# Replacements in a nanobody against the anti-sigma F factor antagonist

One helical leucine of the target, the anti-sigma F factor antagonist, stood out in the binding site: the starting nanobody both packed against it and hydrogen-bonded to its backbone. Around it lay a largely helical surface of isoleucines, serines and lysines. All structures and outcomes described here were computed, and none was measured.

Target sequence: MQLKFNVEDGCLIVEMHGELDHHSAEGVRIKVDNKIEELGVNKLIFDFTGVNFMDSSGIGVIIGRYKKLKDYDGKVAVVNLKPQIKKIFELSGLFKILNEYKTVQEALLSL

Starting nanobody: QVQLQESGGGLVQAGGSLRLSCAASGNISSTELMGWYRQAPGKEREFVAAIFGEDFTIYADSVKGRFTISRDNAKNTVYLQMNSLKPEDTAVYYCASIVRGYWGQGTQVTVSS

Backbone model:
């Protein structure tokens, strides 16, 4: 799992490349948490453009950041979901607590 | 290679309670995203509740406050406690391992007025 970080309009954008699974989840969690603390942001956009597979450990990373930012009136969005990944979010009810957008730009305008 | 078996369904009067169980045969992680769904005759299957880990839960608006999803990882079992049941809760209830795409065969819940 390779991560690229950008900050735009007070949002931390996490571009992900690889599988978001039990092998990568801990490393992703640590790196994202370090960036959140370093920058003091409360808005987070997960960009799934490079993600073709996610398991329950990967979902845990997303949920954990949601819980973390909720305490600061923050928001978490997911963008560029491929159909297989999007189905997981739909079936789990996660869109009741997370915002979905098609692109990073759309997320930036709406958060 | 996971099989899910629901139990605990039946006939109950409105206002009553039922507890559904979903026993998994095979390896289910304690962090696995598990859920309950229901399907009434002539309707599409709809989301009821999901649980991640021990205590992170999501509910459909129609059941929030009345239903509680929980899990017992030692027994490899997920539960749905259903209180204040209404006739519109009548459906076949399915348990699922959401990420892995495994579904149980369903258990009938019938709520009479």
């Amino acid at each position: 799992m390779q991560l690229k970080f950008n900050v735009e309009d007070g949002c931390l954008i996490v571009e992900m490349h690889g599988e978001l699974d039990h092998h990568s989840a801990e490393g992703v969690r640590i790196k994202v948490d370090n960036k959140i603390e370093e920058l003091g942001v409360n808005k987070l956009i997960f960009d799934f453009t490079g993600v073709n597979f996610m398991d329950s450990s990967g979902i845990g990373v997303i949920i954990g950041r949601y819980k973390k930012l909720k305490d600061y009136d923050g928001k978490v969005a997911v963008v560029n979901l491929k159909p297989q990944i999007k189905k997981i979010f739909e079936l789990s009810g996660l869109f009741k607590i997370l915002n979905e957008y098609k692109t990073v730009q759309e997320a930036l305008l709406s958060l | 290679q996971v099989q899910l078996q629901e139990s605990g369904g039946g006939l109950v009067q409105a206002g009553g309670s039922l507890r559904l169980s979903c026993a998994a045969s095979g390896n289910i992680s304690s962090t696995e995203l598990m859920g309950w769904y229901r399907q009434a005759p002539g309707k599409e299957r709809e989301f009821v509740a999901a649980i991640f880990g021990e205590d992170f839960t999501i509910y459909a608006d129609s059941v929030k406050g009345r239903f509680t999803i929980s899990r017992d990882n030692a027994k490899n079992t997920v539960y749905l406690q259903m209180n204040s049941l209404k006739p519109e809760d009548t459906a076949v209830y399915y348990c699922a391992s959401i990420v892995r795409g495994y579904w149980g065969q369903g258990t009938q819940v019938t709520v009479s007025s």

Numbering runs sequentially along each chain, not by an antibody scheme, and residues belong to the nanobody unless assigned to the target. That leucine, target L91, was held by framework Y37, while F47 and A50 lay against target S92. The starting design served as the first lead.

(1) The first mutant carried G53D, at a CDR2 glycine with no stable target contact. Computed binding was essentially unchanged, and the starting design remained the current lead. The aspartate also found no partner, which probably explains the indifference.

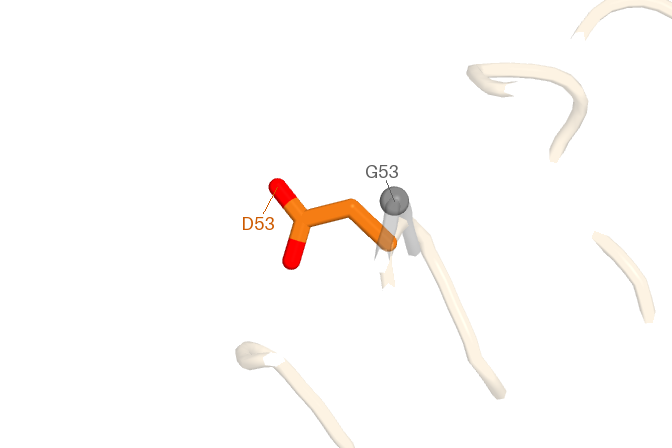
G53D, with the old side chain gray and the new one orange; target residues, blue in close-ups, are too distant to appear here. Here and below, any dashes link polar atoms that lie close in one sampled model; the text follows the consensus of the predictions, so the two can differ.

(2) L33R, D55L, I58V and V99T were combined. L33 had touched target I59 and S92, and D55 had grazed target K67; I58 had met target G93, L94 and K96, and V99 target D55 and I88. Computed binding went down sharply. No reliable pose emerged, so an arginine forced into a nonpolar contact is only one possible cause.

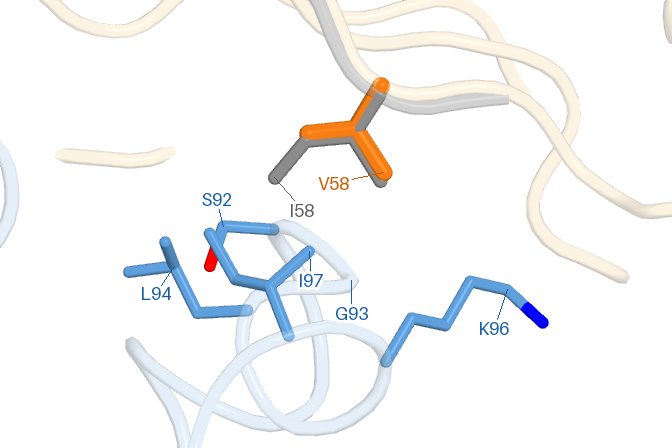
I58V laid onto the earlier pose, near target G93, L94 and K96.

(3) T31I altered a CDR1 threonine that only brushed target S56, and V99I a CDR3 valine resting on target D55 and I88. Computed binding went up, making this mutant the current lead. I31 packed against target S56, and I99 added target S56 and I59 to the valine's contacts. The larger side chains probably filled spare room, though their contributions were not separated.

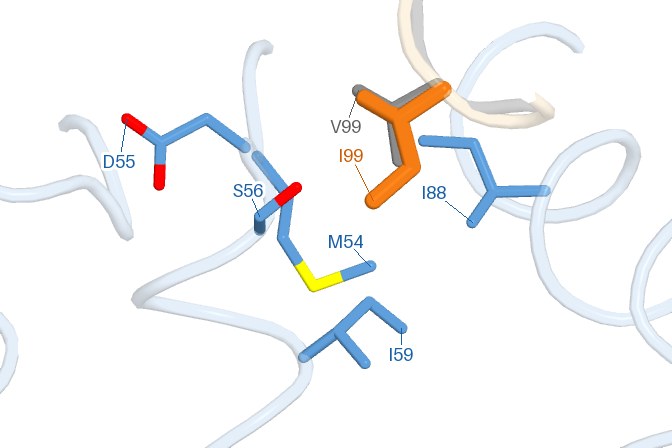
V99I beside target D55, S56, I59 and I88.

(4) I58R was paired with the reversion I99V. I58 had covered target G93, L94 and K96, and I99 target D55, S56, I59 and I88. The pair lowered computed binding. R58 touched only target I97, and both V99 and I31 lost target S56. A new salt bridge from D61 to target K96 apparently did not repay the lost packing.

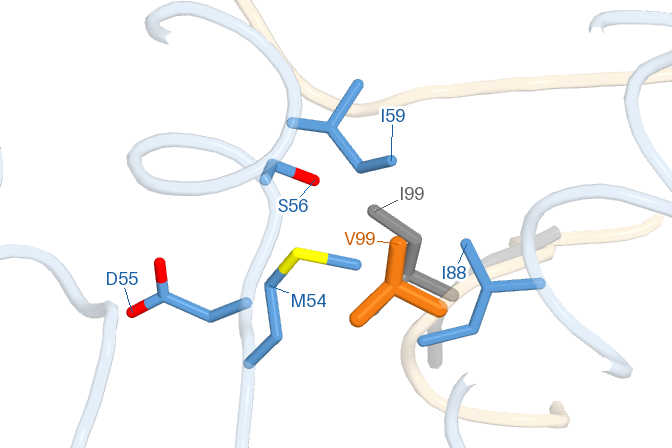
I99V beside target D55, S56, I59 and I88.

(5) The next mutant combined I31Y, L33D, F52V and I58E. I31 had contacted target S56, L33 target S92, F52 target I59, G60 and I63, and I58 the patch around target L94. Computed binding fell steeply. D33 hydrogen-bonded to target S56, but Y31 scarcely reached that serine, V52 lost target G60 and E58 lost target L94. Trading hydrophobic bulk for charge was a plausible cost.

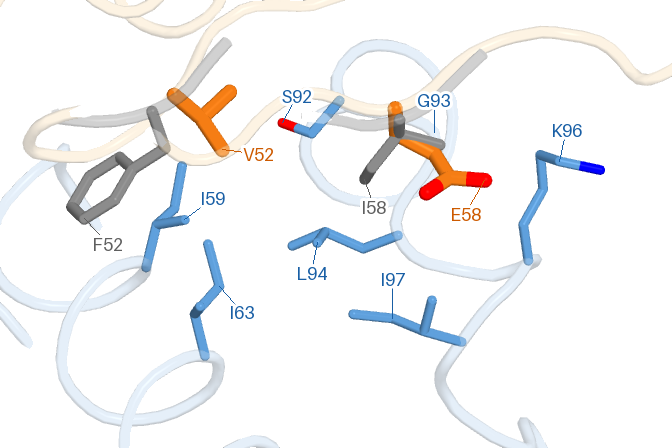
I58E and F52V among target I59, I63, S92, L94 and K96.

(6) L33Y alone replaced the leucine lying against target S92. A large drop in computed binding followed. The tyrosine reached target I59 and hydrogen-bonded to the backbone of target S92, but I31, I98 and I99 lost target S56, S92 and I88, respectively. The ring probably gained its own contacts by displacing its neighbours.

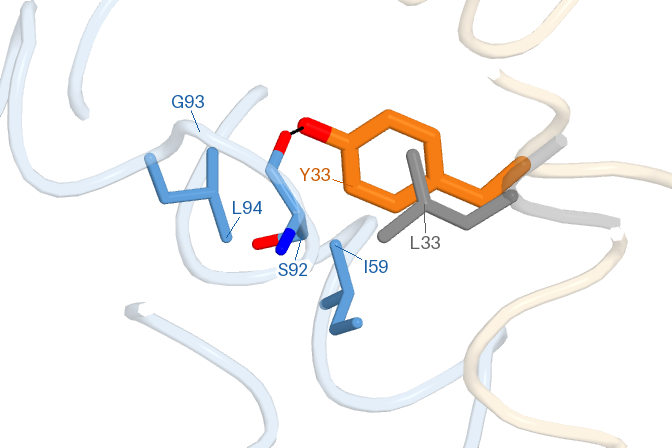
L33Y near target I59, S92, G93 and L94.

(7) I31D, F56I, Y59E and I98F were made together. I31 had met target S56, F56 had spanned target I63, Y66, K67 and I97, Y59 had skimmed target K96, and I98 had touched target L91 and S92. Computed binding went down. I56 missed target Y66 and I97, and D31 barely reached the target, although nanobody D55 gained a salt bridge to target K67. Reduced packing was the likely cause.

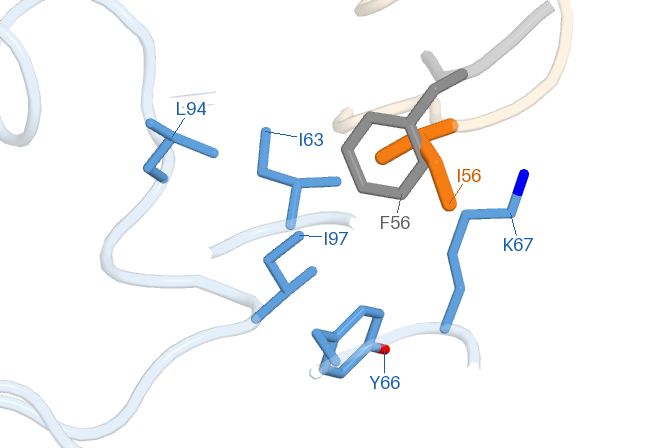
F56I facing target I63, Y66, K67 and I97.

(8) I98L changed only the branching of a CDR3 side chain that sat on target L91 and S92. Computed binding declined. The leucine kept target S92 but lost target L91, suggesting that shape mattered here as well as hydrophobicity.

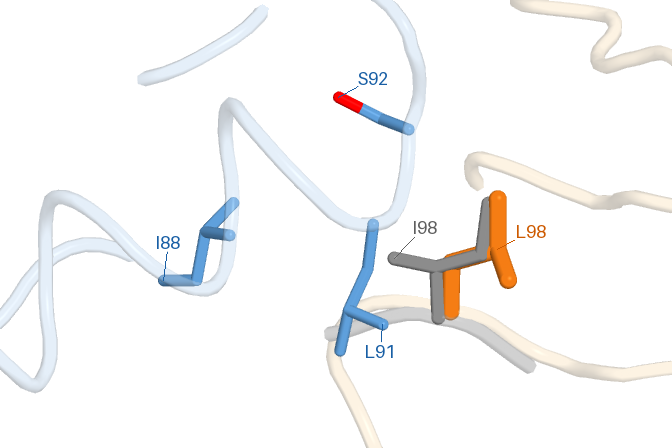
I98L with target I88, L91 and S92.

(9) The reversion I31T accompanied E32H, where I31 had packed against target S56 and E32 had grazed it. This mutant had lower computed binding than the current lead. H32 took up the serine contact, but T31 had no stable partner and I99 lost target I88. The histidine seemingly could not stand in for the isoleucine.

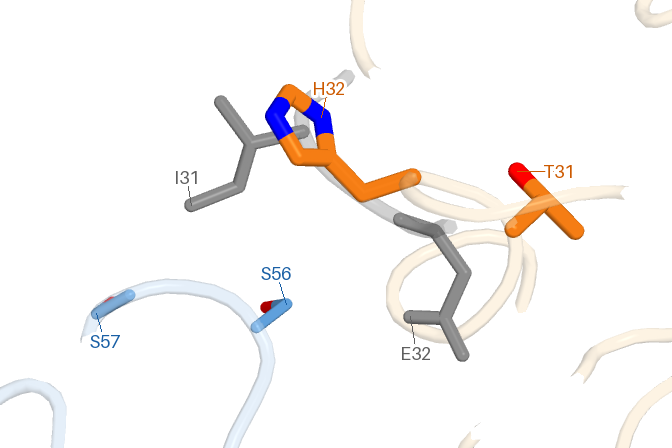
E32H and I31T near target S56 and S57.

(10) I31L, E32L, F52G and Y59L came next. I31 and, marginally, E32 had touched target S56; F52 had covered target I59, G60 and I63; Y59 had brushed target K96. Computed binding went far down, and the complex could not be modelled with confidence. Removing the F52 ring may have left a cavity, but that replacement was not tested alone.

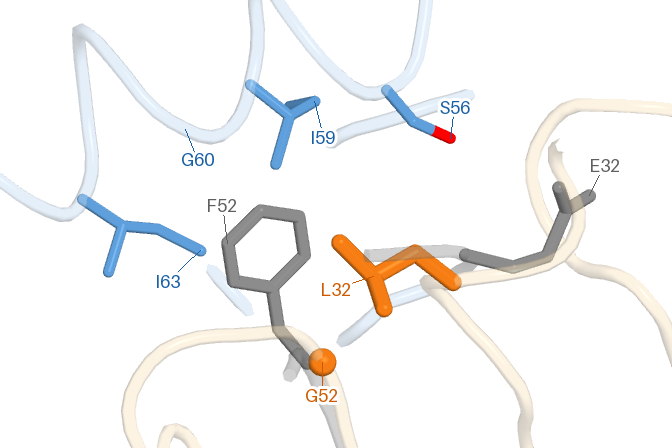
F52G and E32L laid onto the earlier pose, with target S56, I59, G60 and I63.

(11) F56W, I58Y, Y59V and I98L changed the residues lying on target I63 and Y66, on target L94, at the edge of target K96, and on target L91, respectively. The loss of computed binding was large, with no dependable pose. I98L had already been unfavorable alone, and two larger rings may have added crowding.

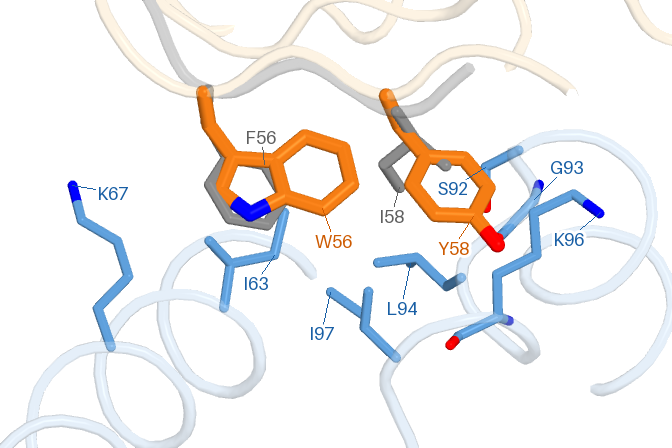
F56W and I58Y laid onto the earlier pose, near target I63, K67, L94 and I97.

(12) S29R, E32D, M34V and R100T involved residues with no lasting target contact, apart from E32's light touch on target S56. Computed binding decreased. R29 and D32 only grazed that serine, and I31 lost its hold on it. A shift in CDR1 was possible, but the contacts explained little.

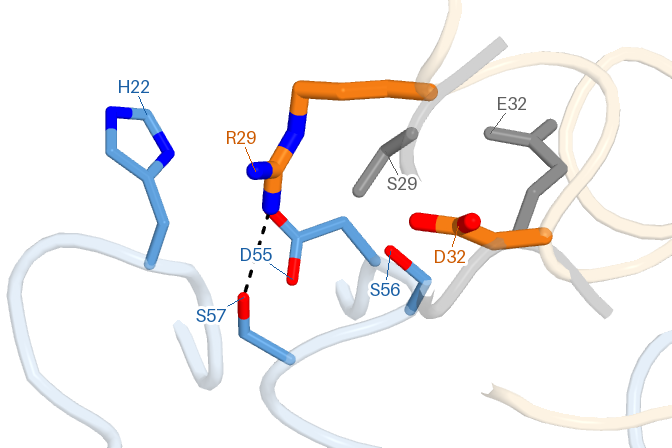
E32D and S29R near target H22, D55, S56 and S57.

(13) I31L and I58E replaced one isoleucine on target S56 and another on target G93, L94 and K96. Computed binding dropped heavily. L31 made only glancing contact, E58 retained just target K96, and F56 lost target Y66 and K67. Salt bridges from D55 and D61 to target K67 and K96 did not compensate. As in mutant 5, a carboxylate at position 58 appeared ill suited to a largely nonpolar patch.

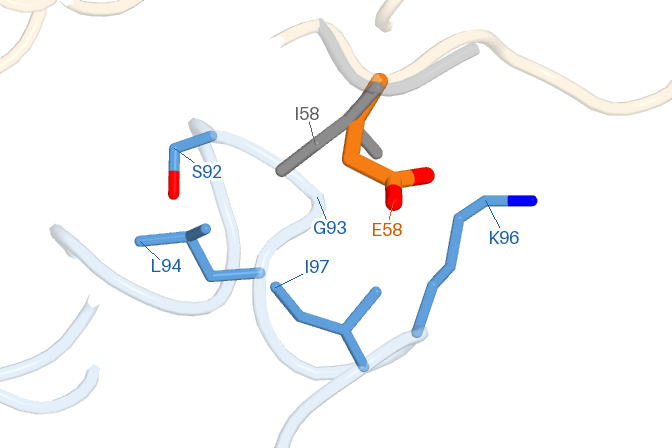
I58E beside target G93, L94, K96 and I97.

(14) E32D, L33P, T57K and G101P were introduced together. E32 had skimmed target S56 and L33 had touched target S92, while T57 and G101 had no stable contacts. Computed binding rose, and all four passed into the current lead. D32 hydrogen-bonded to target S56, P33 packed against it, and P101 reached target L91; K57 stayed free. F52 exchanged target G60 for target S92 and L94, I58 gained target I97, and I99 released target S56. Because D32 had made no such bond in mutant 12, the adjacent proline may have positioned it.

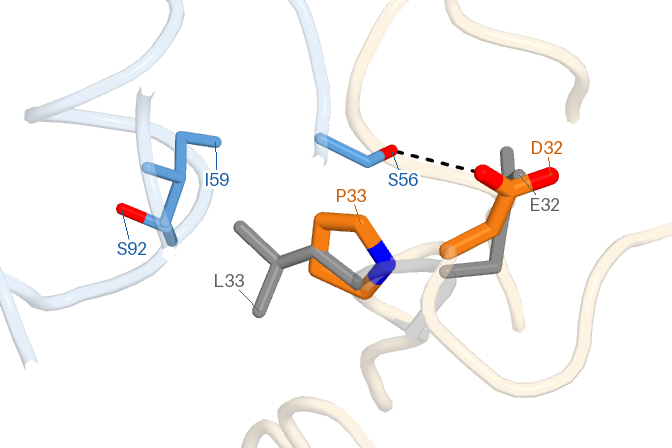
L33P and E32D with target S56, I59 and S92.

(15) E54D shortened a CDR2 glutamate that had no consistent partner. Computed binding went up, and the mutant became the current lead. D54 formed a salt bridge with target K67, and I98 gained target I88. With the charge unchanged, the shorter side chain probably placed the carboxylate better.

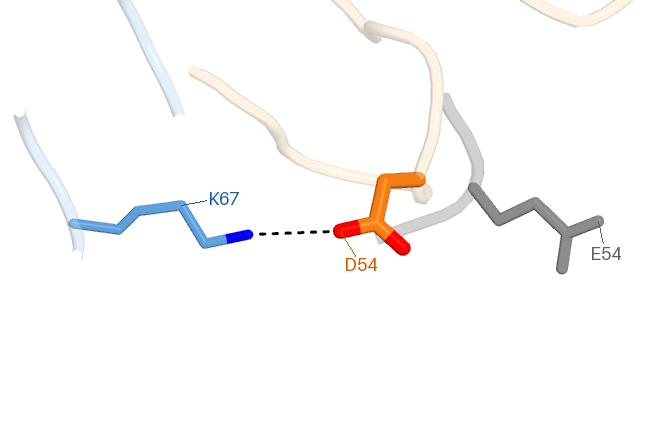
E54D and target K67.

(16) I31V, D54E, F56L and I98D were combined. I31 had touched target S56, D54 target K67, F56 target I63, Y66, K67 and I97, and I98 target I88, L91 and S92. Computed binding went down greatly, leaving no trustworthy pose. The mutant undid the favorable E54D, and a charge facing target I88 and L91 probably added to the cost.

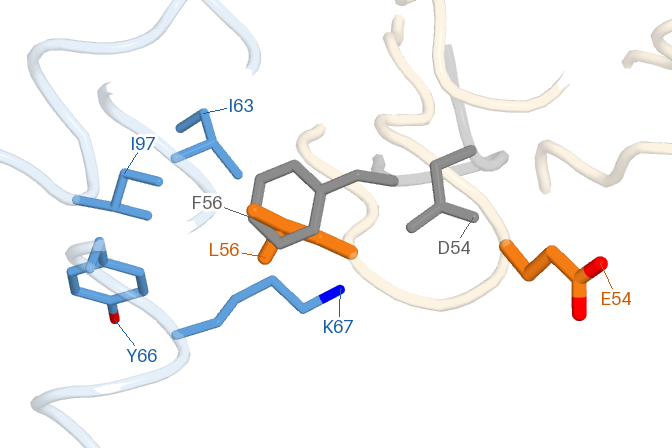
F56L and D54E near target I63, Y66, K67 and I97.

(17) Y59D and P101T replaced a tyrosine at the fringe of target K96 and the proline on target L91. The result was much lower computed binding. D59 remained marginal, and T101 hardly reached target L91. Lost packing or loop rigidity may have contributed, but the contacts did not account for so large a fall.

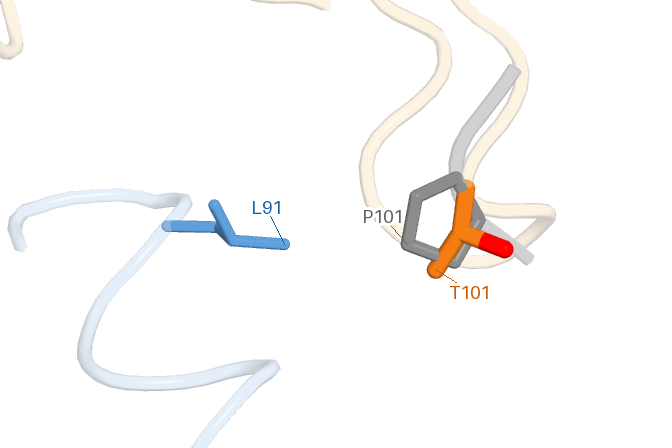
P101T beside target L91.

The best design overall was mutant 15, which carried T31I, E32D, L33P, E54D, T57K, V99I and G101P. Its computed binding was far above that of the start, and its interface was predicted with confidence.

Final nanobody: QVQLQESGGGLVQAGGSLRLSCAASGNISSIDPMGWYRQAPGKEREFVAAIFGDDFKIYADSVKGRFTISRDNAKNTVYLQMNSLKPEDTAVYYCASIIRPYWGQGTQVTVSS

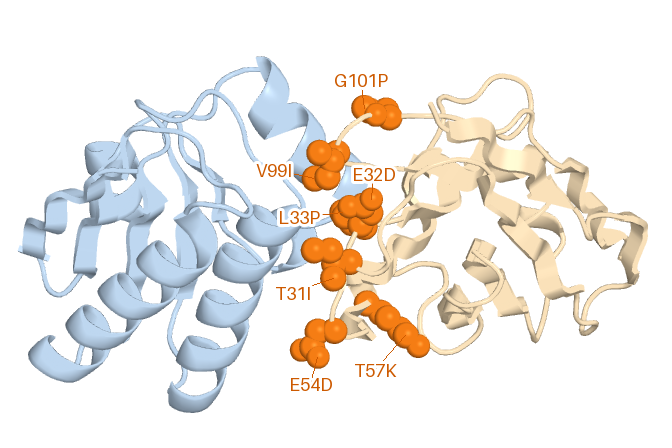
The final complex, with the target pale blue, the nanobody pale orange and the side chains that differ from the start as orange spheres.

The predictions favored a closely fitted hydrophobic interface. In CDR2, this meant phenylalanine at 52 over target I59, I63, S92 and L94, phenylalanine at 56 across target I63, Y66, K67 and I97, and isoleucine at 58 around target L94. In CDR3, isoleucines at 98 and 99 covered target I88 and its surroundings, while I98, P101 and the unvaried framework residues Y37 and W103 gathered on target L91. Target S56 was best served by I31, D32 and P33 together, and target K67 by aspartate at 54.

The predictions disfavored tyrosine at 33 and leucine at 98, each tested alone. With less certainty, since the replacements came in groups, they also disfavored smaller side chains at 52 and 56, charge at 33, 58 or 98, and loss of I31 or P101. New hydrogen bonds and salt bridges accompanied higher computed binding only where the hydrophobic packing was largely preserved.